Designing a minibinder against a bacterial CENP-V/GFA domain-containing protein

This site asked a binder to cover nonpolar side chains on strands and a neighbouring helix while accommodating the acidic loops around them. The target was a bacterial CENP-V/GFA domain-containing protein, and the starting design was a helical minibinder of 92 residues. All structures and binding effects described here were predicted by computation, and none is an experimental finding.

Target sequence: MSDEDPRHTGGCRCGHVRFTVDAEPLITMACHCRGCQRMTASAFSLSSLYAADSFTISKGEPVIGGLRGATRHYFCPDCMSWLFTRPEGLDDFVNVRASMMDDCSAYRPFVETQTDEKLPWATTGAVRSFNRFRSMEEFPALLAEFAPQ

Starting binder sequence: GFEKLIKEIEELLKEPNKRAELAIMFYLGYLYEENKKKGDKEEYKEIVKALRKFRKIFGKKSSMKELTSDKSDEDILKIIVENAKKLMEMFQ

Computed backbone of the complex, before any changes:
């Protein structure tokens, strides 16, 4: 994997914090909830889930911020770009803000969720759309549908 | 159905990777929660059998330390449910 491939490199707005991924995402999702709208100052957040061992901070040191809780949100300490999220106690996975990839156009939302809070004009083109996930068993099917053939 | 999901887990166990690990966690969490509503002891035994295979195959690779611990099967299933819910919430 080339370290210059912009589909696999990313970072904050100011360049202080940089990262790489050396795998394809497990799933790419948009969340329309009001929390995500506020955290991004936008219509929705866009994220891709990765195995943690594929994700590397290549420059700088992110800080924990945003909404405190069991989910740890990581930011650039200088420009406050929201970079990635890790759940407490589940270190095998990292949820990366796909808009922080150098070529974010490669990251189309496959699933969108929290659509009952969606701004009415905000369309994502997502293949699957949910007001919210109802059941844990729905997620494996989405993972399989997203997976490369 | 219950039997279909057990079969899905068995297929995922054949190719252990992070996508399979994640899918199995969600399937086991779902099956356990549904079983708590039903109280079906025979289905619970099958869930435990699937959990034990998951622990054997993925235990060394997973960051979920409980997979290689001395905790009871039911305690591990409860942790799997908690972890699946954390993952679902992280997607917001």
């Amino acid at each position: 994997m080339s370290d210059e491939d912009p589909r696999h490199t990313g970072g904050c707005r100011c360049g202080h914090v940089r990262f790489t991924v050396d795998a394809e995402p497990l799933i790419t999702m948009a969340c329309h909830c009001r929390g995500c709208q506020r955290m991004t100052a936008s219509a929705f957040s866009l994220s891709s889930l990765y195995a943690a061992d594929s994700f590397t901070i290549s420059k700088g040191e992110p800080v924990i911020g945003g909404l405190r809780g069991a989910t740890r949100h990581y930011f650039c300490p200088d420009c406050m770009s929201w970079l990635f999220t890790r759940p407490e106690g589940l270190d095998d996975f990292v949820n990366v803000r796909a808009s922080m990839m150098d070529d974010c156009s490669a990251y189309r939302p496959f699933v969108e969720t929290q659509t009952d809070e969606k701004l009415p004009w905000a369309t994502t083109g997502a293949v699957r759309s949910f007001n919210r996930f109802r059941s844990m068993e729905e997620f494996p099917a989405l993972l399989a549908e997203f997976a490369p053939q | 159905g219950f039997e279909k999901l057990i079969k899905e887990i068995e297929e995922l166990l054949k190719e252990p990777n992070k996508r399979a690990e994640l899918a199995i966690m969600f399937y086991l969490g779902y099956l356990y929660e549904e079983n708590k509503k039903k109280g079906d002891k025979e289905e619970y035994k099958e869930i435990v059998k699937a959990l034990r295979k998951f622990r054997k195959i993925f235990g060394k690779k997973s960051s979920m330390k409980e997979l290689t611990s001395d905790k009871s099967d039911e305690d591990i299933l409860k942790i799997i449910v908690e972890n699946a819910k954390k993952l679902m919430e992280m997607f917001q």

At the start, the binder's second helix lay against target Phe93 and the stretch from Met136 to Ala147, while its fourth helix reached target Met29, Leu49 and Asn95. Every substitution below was in the binder, and each variant was compared with the current lead, initially the starting design.

The first variant combined Arg19 to His, Leu22 to His, Tyr30 to Leu and Lys86 to Val, and ranked far worse. Arg19 had hydrogen-bonded to the backbone of target Leu26 and Leu143, and Leu22 had rested on target Phe93 and Leu143. The variant could not be placed reliably on the target, so its new contacts were unknown.

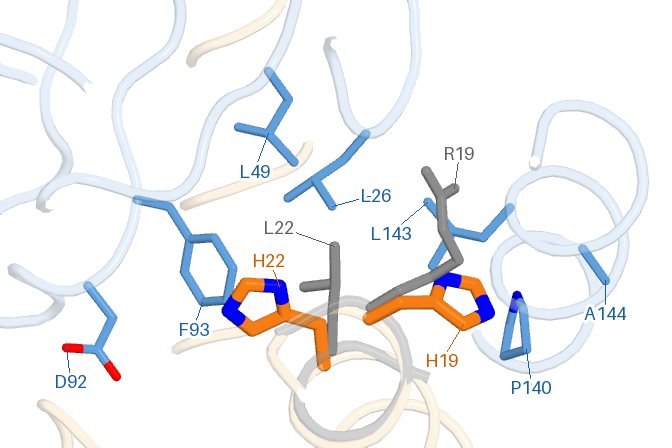
Arg19 to His and Leu22 to His, overlaid on the earlier pose near target Leu26, Phe93 and Leu143, with old side chains gray, new ones orange and target residues blue. In every panel, a dashed line is a polar contact in that particular model; the discussion ignores those that don't recur across predictions.

Ala23 to Arg, Phe26 to Tyr, Met90 to Asn and Phe91 to Met together scored far below the lead. Arg23 added a hydrogen bond to the backbone of target Pro140, and Tyr26 kept the old ring's partners. Asn90 bonded to target Thr71 but gave up Thr85, Arg86 and Asn95, and Met91 also lost target Asn95. Looser packing there may have outweighed the new bonds.

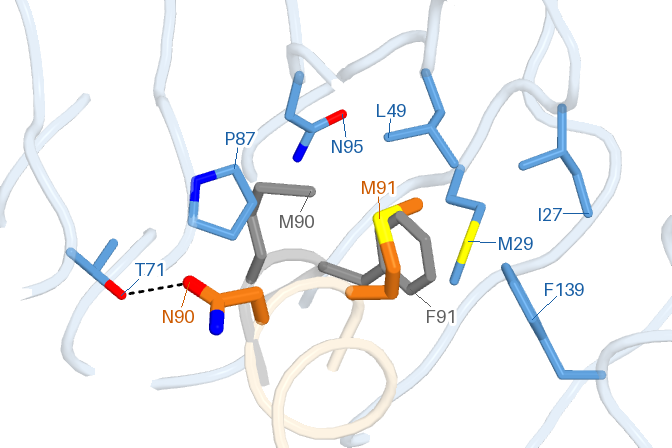
Met90 to Asn and Phe91 to Met, with target Leu49, Thr71, Pro87 and Asn95.

Met64 to Glu with Met90 to Ala ranked about level. Glu64 bonded to the backbone of target Asp91 and Asp92, but brought like charge close to Asp92. Ala90 still touched target Pro87 and kept the main-chain bond to Asn95, suggesting that a long side chain was dispensable here.

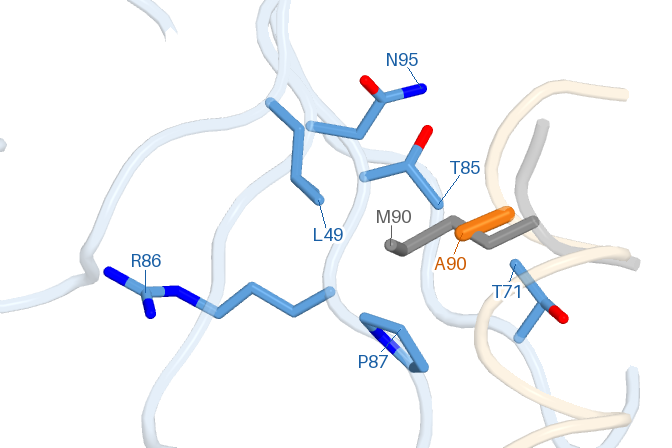
Met90 to Ala, with target Thr85, Pro87 and Asn95.

A variant carrying Lys18 to His, Arg19 to Trp, Ser62 to Tyr and Ala84 to Met was expected to reduce affinity. His18 lost the salt bridge to target Asp92. Trp19 spread over more of the target and kept the bond to its Leu26 backbone, but lost the one to Leu143. Tyr62 found no stable partner, and Met84 stayed on target Met136. Wider packing apparently did not repay the lost polar contacts.

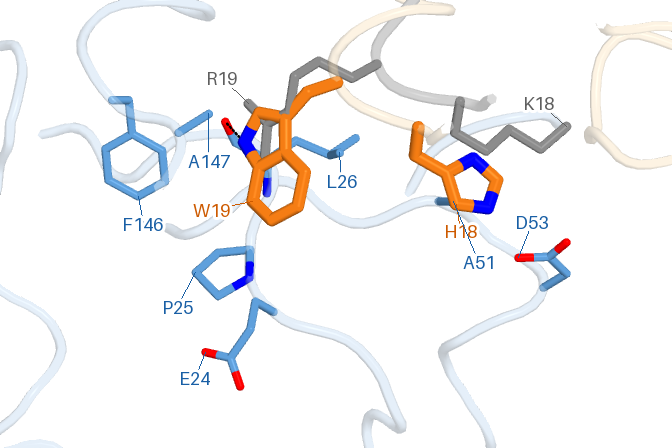
Arg19 to Trp and Lys18 to His, with target Pro25, Leu26, Ala51 and Ala147.

Glu21 to Gln, Ser63 to Asp, Ala84 to Ser and Met90 to Leu left the ranking essentially unchanged. Gln21 replaced a repulsion from target Asp92 with a hydrogen bond, while Asp63 introduced a new repulsion from the same residue, so the effects may have cancelled. Leu90 in the binder still packed against target Thr85, Pro87 and Asn95.

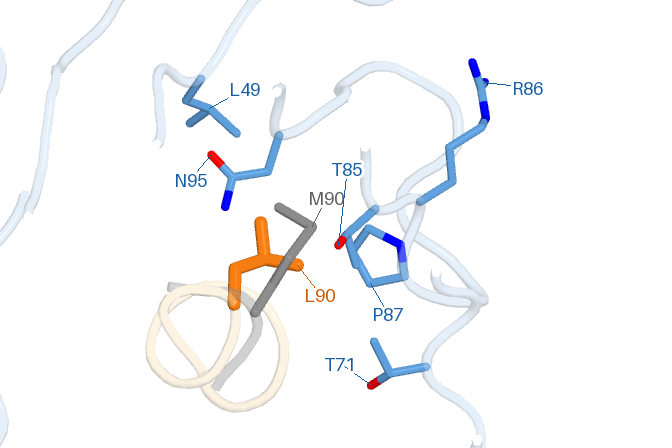
Met90 to Leu, with target Thr85, Pro87 and Asn95.

Phe26 to Leu with Met88 to Phe was expected to hurt. The binder's new Leu26 no longer reached target Met136, while Phe88 extended its contacts to target Ser135 and Phe139. Either the missing ring at 26 or the added bulk at 88 could have been responsible.

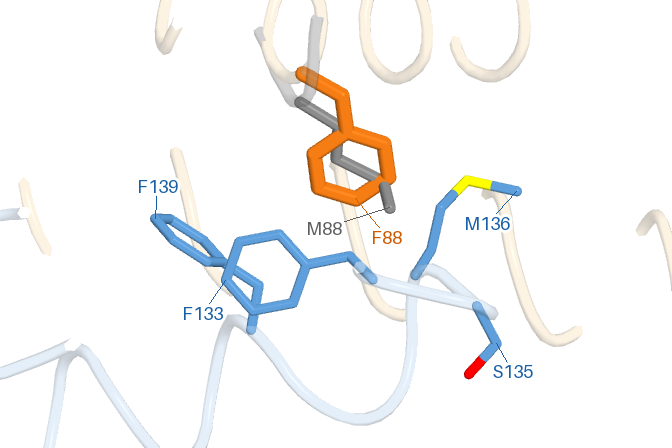
Met88 to Phe, with target Phe133, Ser135, Met136 and Phe139.

Lys18 to Pro with Glu21 to Met ranked better and became the current lead. Pro18 stayed on target Ala51 but gave up the salt bridge to Asp92. Met21 packed against that aspartate where glutamate had placed a like charge. Relief of this repulsion was a plausible cause, and proline may also have suited the start of the helix.

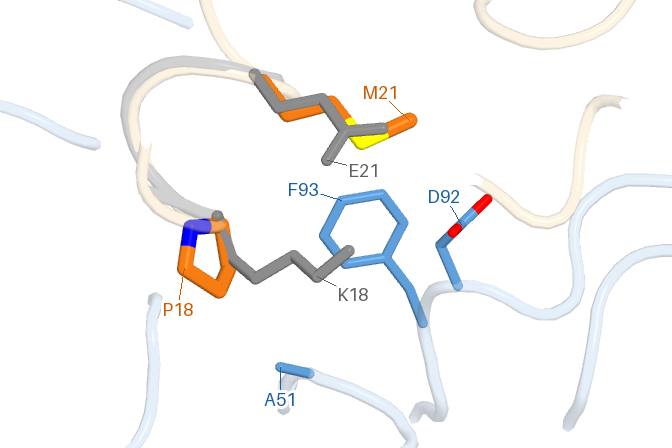
Lys18 to Pro and Glu21 to Met, with target Ala51, Asp92 and Phe93.

Phe26 to Trp and Leu87 to Ile were expected to make little difference, and were not kept. Trp26 retained the ring's packing and bonded to the backbone of target Met136, while Ile87 exchanged target Pro87 for Phe139. There seemed to be room for a larger aromatic at 26, without clear benefit.

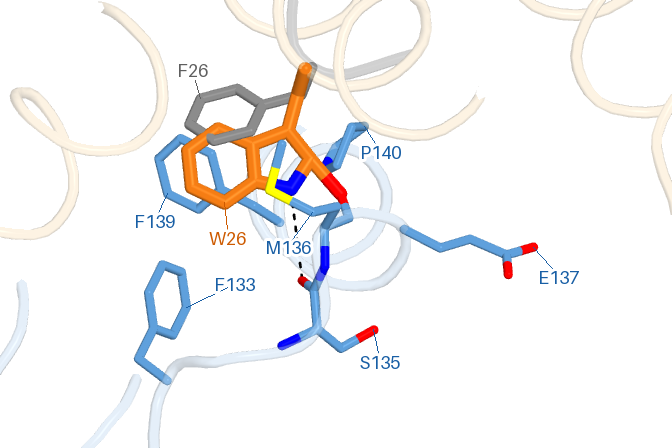
Phe26 to Trp, with target Met136, Glu137, Phe139 and Pro140.

With Met64 to Leu and Val81 to Ile, the design scored level with the lead. Leu64 lay on target Leu90 as methionine had, and Ile81 made fuller contact with target Met136. Small losses elsewhere on target Leu90 and Asp92 may have offset that gain.

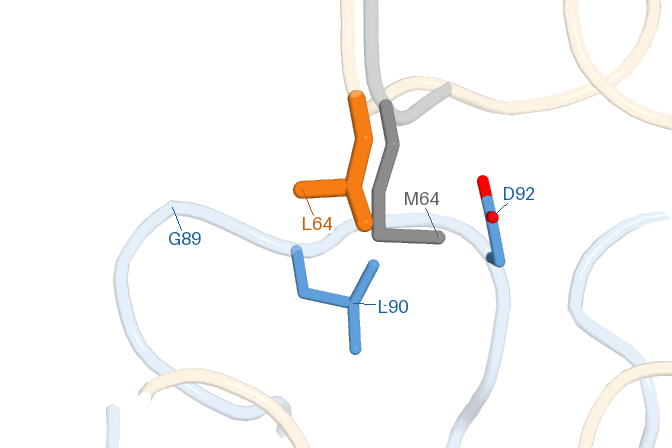
Met64 to Leu, with target Gly89, Leu90 and Asp92.

Tyr27 to His, Ser63 to Phe, Asn83 to Arg and Phe91 to Met ranked worse as a group. His27 lost target Glu137, Met91 lost target Asn95, and Arg83 gained a bond to the backbone of target Gly89. Phe63 gave up all of serine's hydrogen bonds to target Asp91 and Asp92, a likely cost beside such a polar loop.

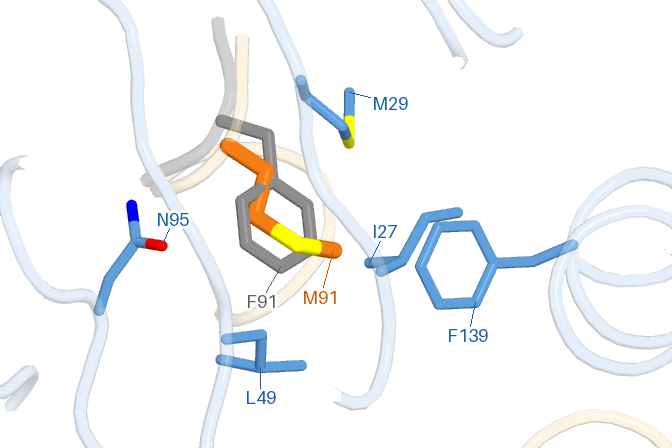
Phe91 to Met, with target Met29, Leu49, Asn95 and Phe139.

Ala23 to Val with Glu33 to Phe scored below the lead. Val23 added target Leu143 to its contact with Pro140, and Phe33 remained on target Met136, while binder Tyr27 and Asn83 lost some packing. These contacts did not clearly explain the decline, although branched valine generally suits a helix less well than alanine.

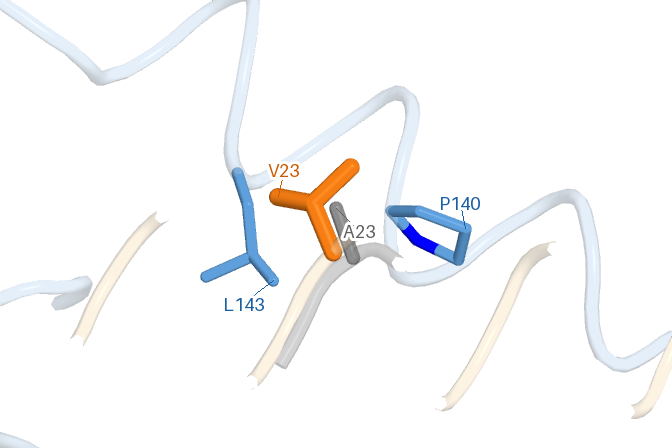
Ala23 to Val, with target Pro140 and Leu143.

Leu5 to Lys with Ala84 to Gly was expected to enhance affinity and was carried forward. Leu5 had made no lasting contact, whereas Lys5 formed a salt bridge with target Glu137, and binder Tyr30 gained a hydrogen bond to the same glutamate. Gly84 only grazed target Met136, which alanine had packed against. Charge pairing was the likelier contributor, though it was not tested alone.

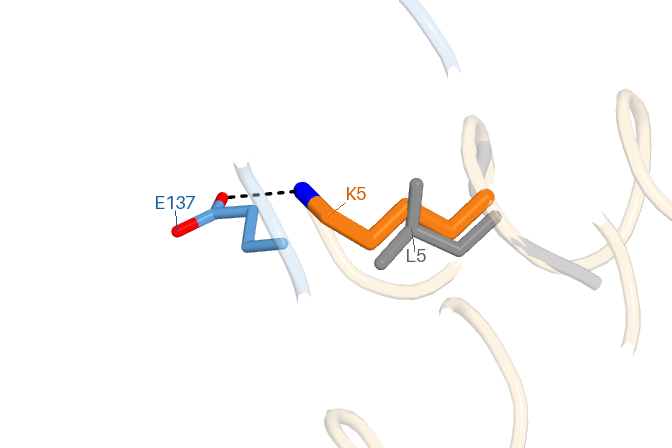
Leu5 to Lys, with target Glu137.

Leu22 to Ala, Met25 to Ile, Tyr27 to His and Phe91 to Met scored above that lead and replaced it. Ala22 kept target Phe93 but lost Leu143, Ile25 left target Leu90, His27 stayed on target Pro140, and Met91 kept target Met29, Leu49 and Phe139. Binder Met21 and Leu87 gained contact with target Phe93, so smaller side chains may have let the helices settle differently. His27 and Met91 had also appeared in poorer variants, so neither could be credited alone.

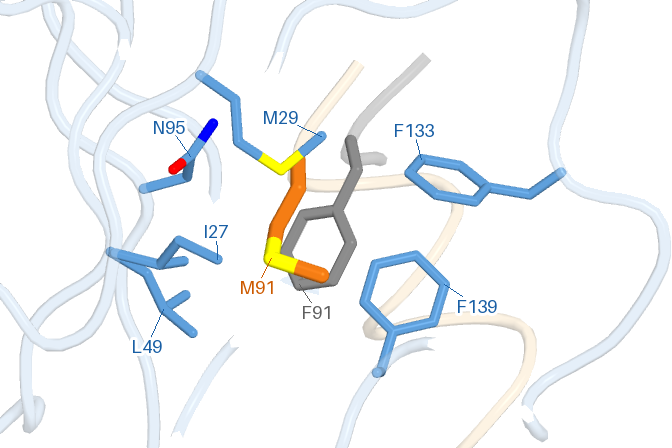
Phe91 to Met, with target Met29, Leu49, Phe133 and Phe139.

Arg19 to Met with Lys61 to Phe ranked worse. Arg19 had been bonding to the backbone of target Pro25, Leu26 and Leu143, whereas methionine, lacking hydrogen-bond donors in its side chain, merely touched Leu143. Position 61 only brushed the target in either form, which pointed to the arginine as the main loss.

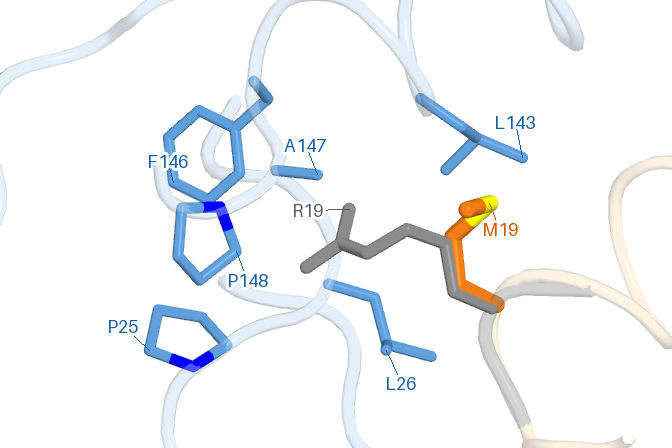
Arg19 to Met, with target Pro25, Leu26, Leu143 and Ala147.

Met21 to Leu, Glu74 to Asp, Asn83 to Arg and Met90 to Ile were expected neither to help nor to hurt. Leu21 kept the same partners, and position 74 stayed off the interface. Arg83 again bonded to the backbone of target Gly89, while Ile90 covered less surface but kept its main-chain bond to target Asn95. The lead was retained.

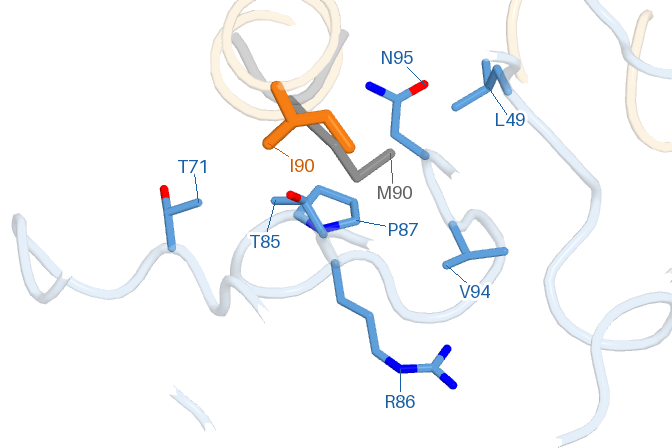
Met90 to Ile, with target Thr85, Pro87 and Asn95.

Pro18 to Arg with Met91 to Leu also ranked about the same. Arg18 restored a salt bridge to target Asp92, and Leu91 matched methionine's contacts with target Met29, Leu49 and Phe139. The salt bridge thus seemed optional.

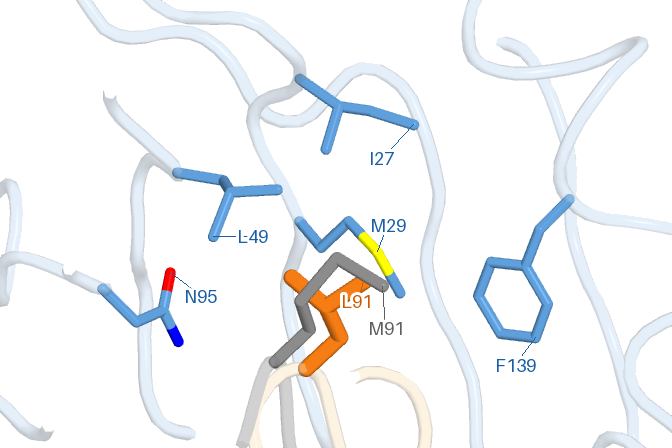
Met91 to Leu, with target Met29, Leu49 and Phe139.

The best design carried Lys5, Pro18, Met21, Ala22, Ile25, His27, Gly84 and Met91. It ranked far better than the start, with a confidently predicted interface.

Final binder sequence: GFEKKIKEIEELLKEPNPRAMAAIIFHLGYLYEENKKKGDKEEYKEIVKALRKFRKIFGKKSSMKELTSDKSDEDILKIIVENGKKLMEMMQ

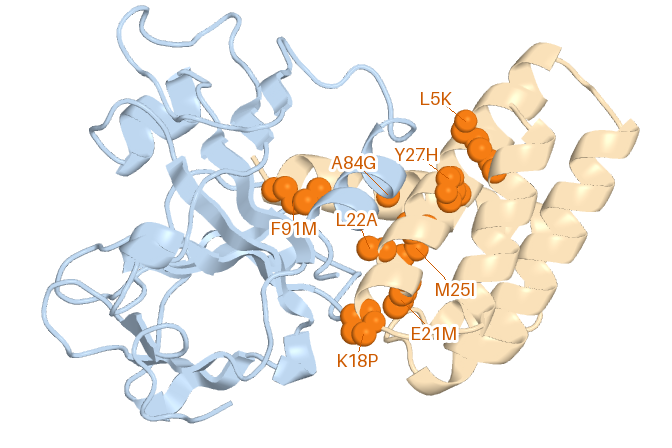
The final complex, with the target pale blue, the binder pale orange and side chains that differ from the start shown as orange spheres.

Because substitutions came in groups, preferences at single positions remained inferences. The predictions favored binder Arg19 for bonding to the target backbone, Lys5 and Tyr30 beside target Glu137, and Ser63 with an uncharged residue at 21 beside target Asp92. For the nonpolar surface, they favored an aromatic at binder position 26 against target Met136, Phe139 and Pro140, alanine at 22 and 23, and methionine or leucine at 91 against target Met29, Leu49 and Phe139. Binder position 90 accepted nonpolar side chains of several sizes. They argued against replacing Arg19, enlarging Ala23, putting a bulky ring at 63 or placing acidic side chains near target Asp92, and additional contacts alone were no assurance of a better rank.